The target is an NfeD family protein from Enterobacteriaceae.

Target sequence: LLAAWLWWRWLARRVREQKPTDSRLNQRGQQLVGRRLMLDAALVNGRGHMRVGASSWPVCADEDLRAGTHVEVIAVEGITLRIRAV

Starting nanobody, numbered sequentially along its chain: DVQLQESGGGSVQAGGSLTLSCTASGLTSGNYYMGWYRQAPGKERELIATISSRGNPNYKDSVQGRFIITRDNTGDNTKSTVTLQMNRLKPEDTAVYYCNTISTRTGKETWGQGTRVTVSS

The two are predicted to dock like this:
């Protein structure tokens, strides 16, 4: 009974989340393409998080980068920002 | 060593279109992002579009919907050609446009020499 209710809630959420994603969702991450920022925490195995405004975004790079490194967002891969050192 | 050959560019009236092309050679078996930057007089060089090795494009907001980046990796693993179709050009698009590659293994960049685009009113 409880499992059925949780499954129904999960399904309702999935249906809403699976509505055709319009360009606005892609645009939130895409608006950051080309932006230059400074890392506030080091990357571990090329991954970490970076504060952009009031939000924290998951980030990835092709090398480990130290806190204080200036970076540029070069792509958005799902919710993750691909960055490079500049 | 990666080498870039750029072509295209020139002068066009506002509302017109231009196509830039960039061929990268000397690519290794790794993946590379390729892209276009531009630098207008008195401004910093800015990233405007990138494309992954799988063909996934990313655009800066100022060119989204007007510029189309595409990539052709056919044949030789050591070469890749990227094209930037620029439509509905505006005078503020006037800049030197640079092709760029970024290795996903090393983060190493290679830059083209740049090609000038002038958009007249």
């Amino acid at each position: 009974l409880l499992a059925a209710w949780l499954w129904w809630r999960w399904l309702a959420r999935r249906v809403r989340e699976q509505k055709p994603t319009d360009s606005r969702l892609n645009q939130r991450g895409q608006q950051l393409v080309g932006r230059r920022l400074m890392l506030d925490a080091a990357l571990v195995n090329g991954r970490g998080h970076m504060r952009v405004g009031a939000s924290s975004w998951p980030v990835c790079a092709d090398e480990d980068l130290r806190a204080g490194t200036h970076v540029e967002v070069i792509a958005v891969e799902g919710i993750t920002l691909r960055i490079r050192a500049v | 060593d990666v080498q870039l050959q750029e072509s295209g560019g020139g002068s066009v009236q506002a509302g017109g279109s231009l196509t830039l092309s960039c061929t990268a050679s000397g690519l290794t078996s790794g993946n590379y992002y390729m892209g276009w930057y531009r630098q207008a007089p008195g401004k910093e060089r800015e990233l405007i579009a990138t494309i992954s090795s799988r063909g996934n494009p990313n655009y800066k907001d100022s060119v989204q919907g007007r510029f189309i980046i595409t990539r052709d990796n056919t044949g030789d693993n050591t070469k890749s050609t990227v094209t930037l179709q620029m439509n509905r050009l505006k005078p503020e698009d006037t800049a030197v446009y640079y092709c760029n590659t970024i290795s996903t293994r090393t983060g190493k960049e290679t830059w083209g020499q740049g090609t000038r685009v002038t958009v007249s009113s």

All structures and binding effects here are computed estimates that only experiment could confirm.

R to V at position 105, in the binder's CDR3: a better binder, by prediction. Both side chains only graze target D62, so the contacts do not explain the gain. This design becomes the current lead.

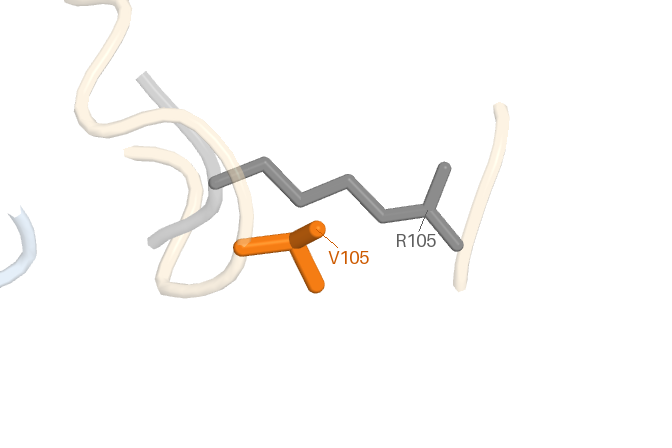
R to V at position 105, with the old side chain gray and the new one orange; target residues, blue in these close-ups, are too distant to appear. In every panel, a dashed line is a polar contact in that particular model; the text goes by what most predictions agree on, which may be fewer bonds.

The variant with N to Q at position 58 (CDR2) and T to P at position 106 (CDR3) is predicted to bind less strongly. N58 lies against target V33 and A75 and hydrogen-bonds to Q30 and the V76 backbone, whereas T106 has no steady partner. The variant cannot be placed reliably on the target. Either a longer amide or a proline-stiffened loop could be responsible, and both edits are dropped.

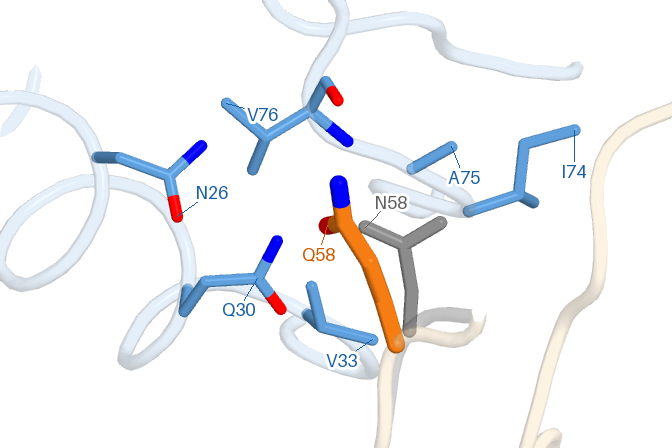
N to Q at position 58, laid onto the earlier pose, near target Q30, V33, A75 and V76.

Flagging E to D at position 109 in CDR3: predicted to bind more tightly than the current lead. The shorter acid gives up packing against target R84 but keeps the salt bridge, while binder I102 regains a contact with I74 seen in the starting design. Charge pairing seems to matter more here than side-chain length. D109 is carried forward.

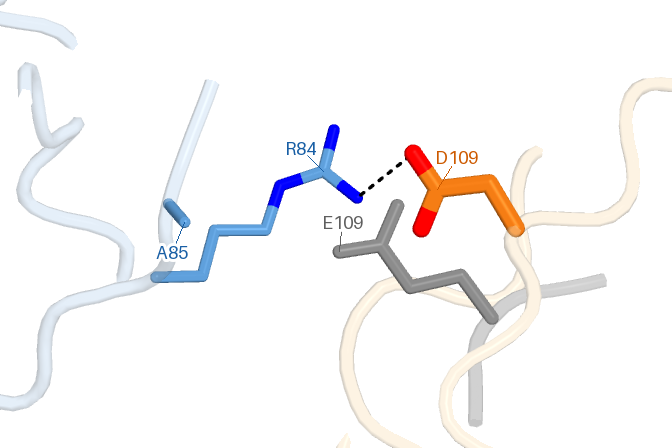
E to D at position 109, beside target R84 and A85.

With S to R at position 103 and T to S at position 106, both in CDR3, the binder is expected to grip the target more tightly. Neither old residue has a steady contact. R103 only brushes target R84, but S106 hydrogen-bonds to E63 through both backbone and side chain, and binder V105 settles against D62. The loop appears better seated, though the credit cannot be divided. Both edits are kept.

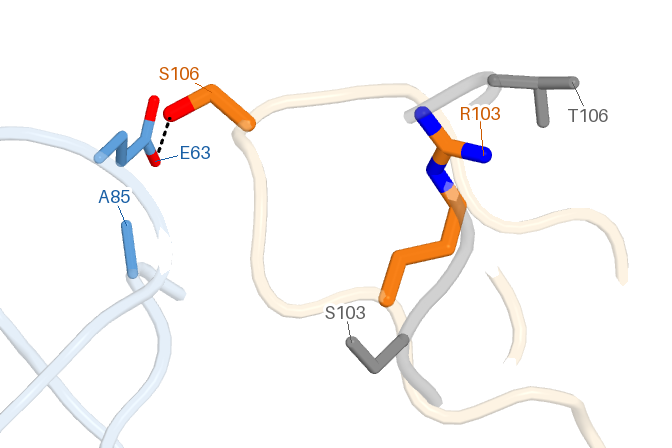
T to S at position 106 and S to R at position 103, with the old binder laid onto the new pose, near target E63 and A85.

Y to F at position 59 (CDR2) with S to Q at position 106: a worse binder, as modelled. Either ring at 59 makes only glancing contact with target Q30 and V33. Q106 loses both hydrogen bonds to E63, which makes it the likelier cause, although it is not tested alone. Neither edit stays.

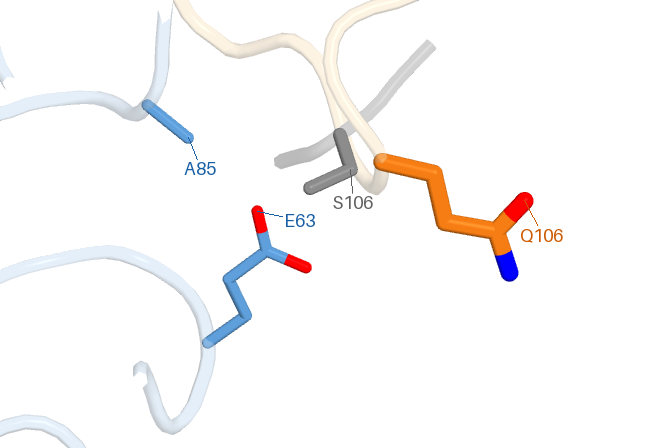
S to Q at position 106, near target E63 and A85.

The variant with I to K at position 102 in CDR3 is predicted to bind far less strongly. I102 makes a hydrophobic contact with target I74, and with lysine no dependable complex emerges. A positive charge is probably unwelcome against that nonpolar side chain and so close to target R84. I102 is retained.

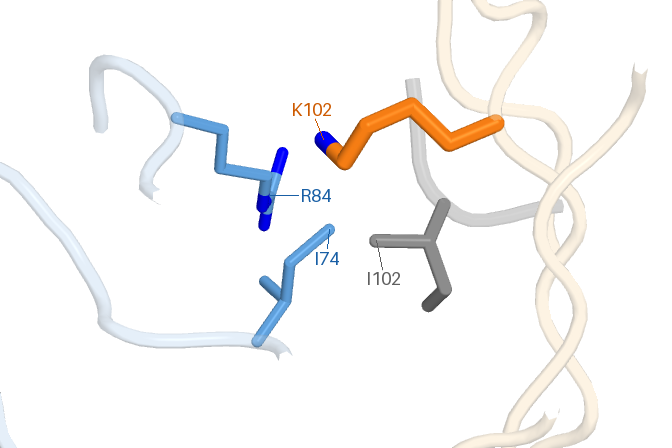
I to K at position 102, laid onto the earlier pose, beside target I74 and R84.

Flagging Y to L at position 59: in the model, about level with the current lead. Leucine skims target Q30 and V33 just as tyrosine does, suggesting that this peripheral position needs no aromatic ring. A backbone hydrogen bond appears between binder R103 and target R84 without evident benefit, and Y59 stays.

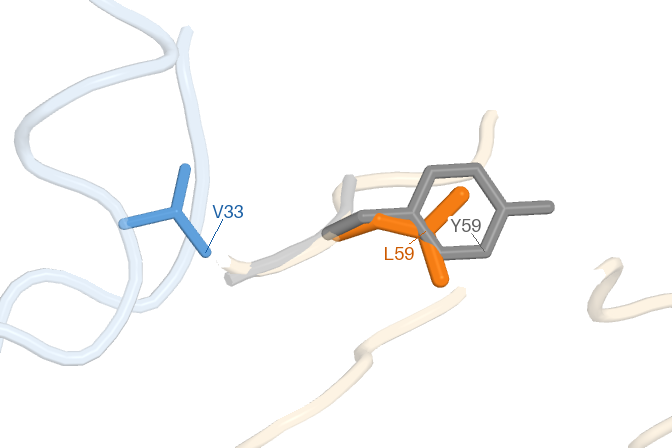
Y to L at position 59, near target V33.

The form with R to S at position 103 and T to D at position 104, also in CDR3, is computed to grip the target less tightly. S103 loses the light touch on target R84. D104 still lies against target D62 but lacks threonine's hydrogen bond, and the two acids may repel. Binder S106 also loses its bonds to E63, and binder D61 its contact with Q31. The blame cannot be split, and the pair is discarded.

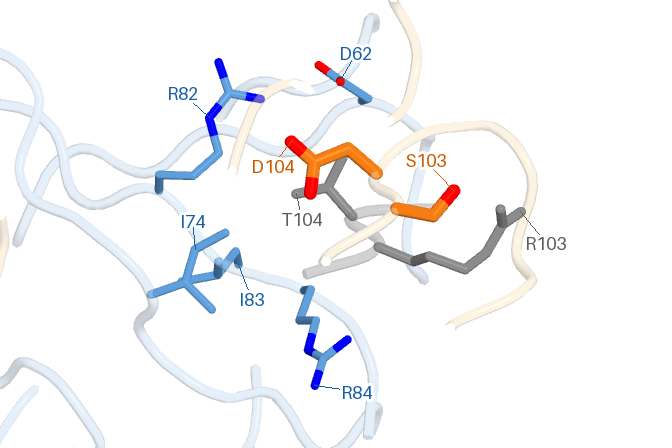
T to D at position 104 and R to S at position 103, with target D62, I74, R82 and R84.

N to Q at position 58, now alone: a much worse binder, by prediction. The model again finds no trustworthy placement, this time without a proline edit. Glutamine offers the same amide one carbon farther out, so asparagine's hydrogen bonds probably depend on its exact reach. The current lead stands.

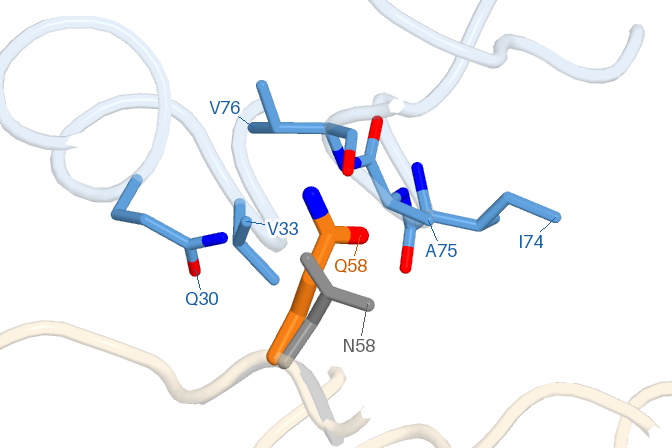
N to Q at position 58, laid onto the earlier pose, among target Q30, V33, A75 and V76.

The variant with S to K at position 53 (CDR2) and T to M at position 104 is expected to bind more strongly. Position 53 has no steady contact before or after. M104 gives up the hydrogen bond to target D62 but spreads across D62, I74 and R82, as a long, flexible nonpolar chain can. Binder R103 gains a backbone hydrogen bond to R84, while V105 leaves D62. The wider packing plausibly explains the gain, though methionine is not tested alone. Both edits join the current lead.

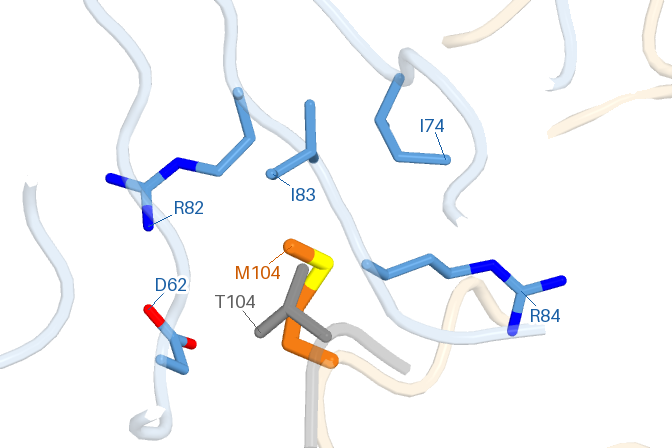
T to M at position 104, with target D62, I74, R82 and R84.

Flagging Y to Q at position 33 in CDR1: predicted to bind much more loosely than the current lead. Y33 rests against target I74, A75 and R82 and hydrogen-bonds to E77. The glutamine variant has no reliable bound arrangement, presumably because an amide can hydrogen-bond but cannot replace the ring's broad surface. Y33 remains.

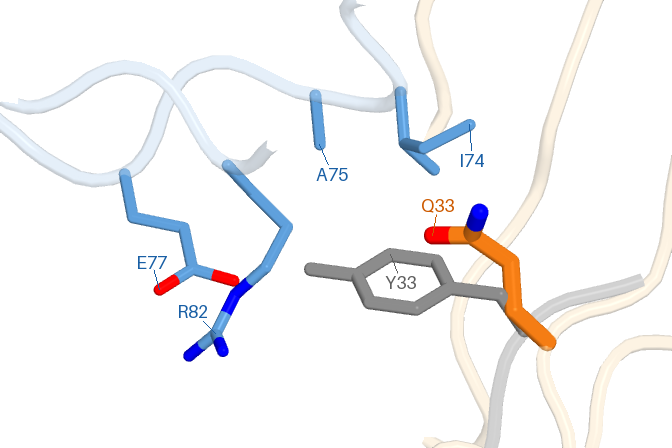
Y to Q at position 33, laid onto the earlier pose, with target I74, A75, E77 and R82.

The form with I to V at position 102 is modelled as gripping the target less tightly. Valine, one carbon smaller, contacts target R84 instead of I74, and the backbone hydrogen bonds from binder R103 to R84 and from S106 to E63 disappear. Hydrophobicity alone seems insufficient, and isoleucine's reach may help seat the whole loop. The edit is set aside.

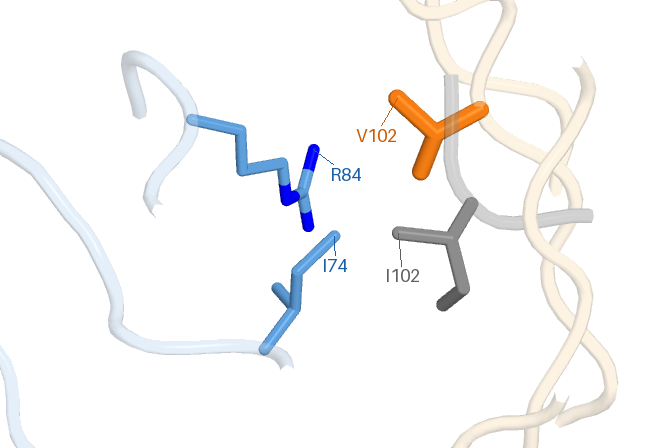
I to V at position 102, beside target I74 and R84.

N to I at position 58 with D to A at position 109: a far worse binder, as computed. Isoleucine cannot make asparagine's side-chain hydrogen bond to the target V76 backbone, and alanine cannot form the salt bridge with R84. The complex can no longer be modelled with confidence. Either loss might suffice, and neither edit is kept.

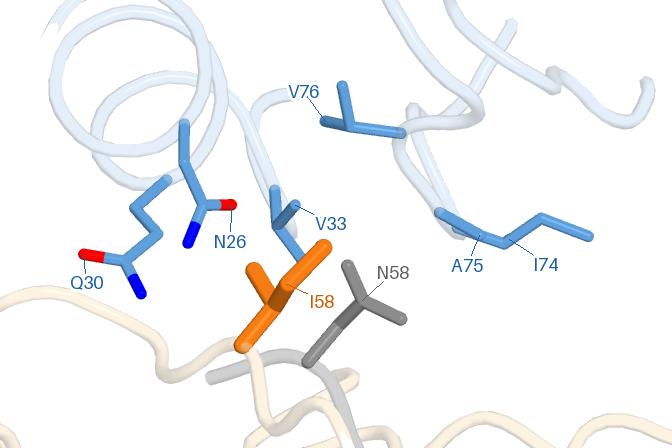
N to I at position 58, near target Q30, V33, A75 and V76.

The variant with N to M at position 58 is predicted to bind much less strongly. Methionine keeps the contacts with target V33 and A75 and also lies against V76, but the hydrogen bond to that residue's backbone is gone. Extra nonpolar contact apparently cannot replace a well-placed polar one, so N58 stays.

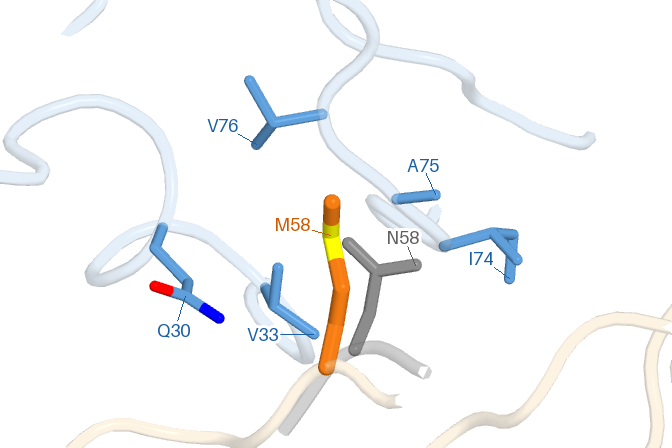
N to M at position 58, with target V33, A75 and V76.

Flagging V to I at position 105: expected to be about indistinguishable from the current lead. Valine grazes target E63, and isoleucine grazes both D62 and E63. The added carbon seems to find nothing substantial to cover, and V105 is kept.

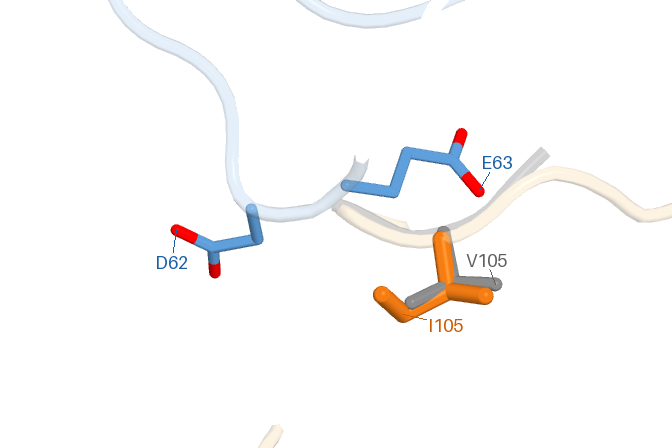
V to I at position 105, near target D62 and E63.

The form with N to G at position 58 and S to N at position 106 is predicted to grip the target far less tightly. Glycine removes the side chain that meets target V33, A75 and V76, while asparagine replaces the serine whose backbone bonds to E63. No convincing complex results. The other substitutions at 58 make glycine a suspect, but N106 may contribute, and both are dropped.

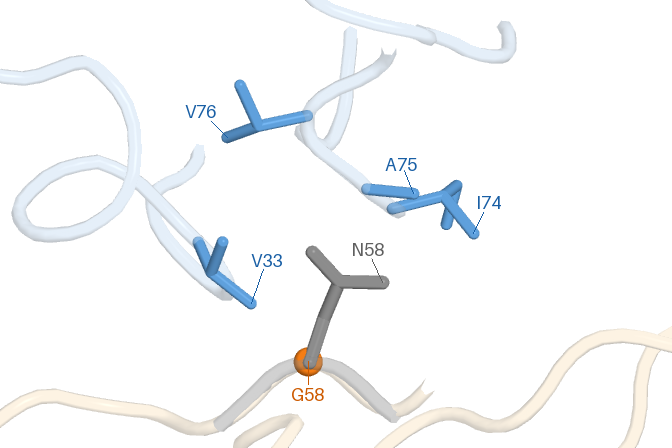
N to G at position 58, laid onto the earlier pose, near target V33, I74, A75 and V76.

The best design overall carries K53, R103, M104, V105, S106 and D109. Its interface is modelled with confidence, and it is predicted to bind far better than the starting nanobody.

Final sequence: DVQLQESGGGSVQAGGSLTLSCTASGLTSGNYYMGWYRQAPGKERELIATISKRGNPNYKDSVQGRFIITRDNTGDNTKSTVTLQMNRLKPEDTAVYYCNTIRMVSGKDTWGQGTRVTVSS

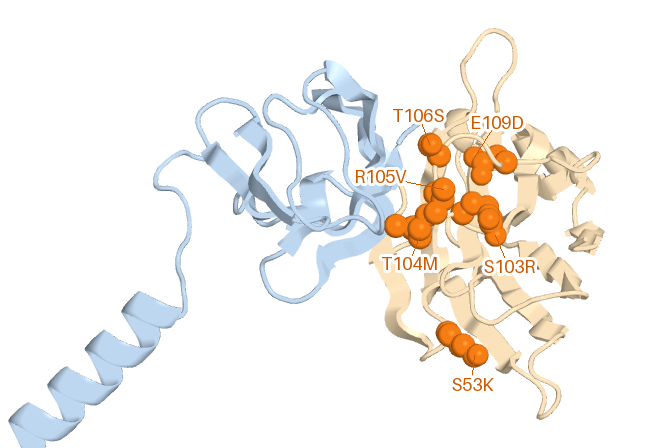
The final complex, with the target pale blue, the binder pale orange and the changed side chains as orange spheres.

The predictions favor a binder that covers the target's strand around I74 with nonpolar surface and secures it with precisely placed polar groups. Binder Y33, L47, T50, I102 and M104 all meet I74. Position 33 favors tyrosine's ring and hydroxyl, 102 a full-length isoleucine, and 104 apparently a long nonpolar chain. Position 58 favors asparagine, whose short amide reaches the V76 backbone.

Around this core, the models favor the short acid D109 against target R84 and, less certainly, a small serine at 106 beside E63. Framework residues complete the site, though no edit tests them: Y37 bonds to target E72 and R84, E44 pairs with R36, and K60 bonds to the G34 backbone. Positions 59 and 105 tolerate the hydrophobic swaps tried singly, and K53 has no evident interface role.

The predictions argue against replacing N58, removing the ring at 33, and shortening or charging 102. On weaker evidence from paired edits, they also disfavor an acid at 104, a larger amide at 106 and losing the charge at 109.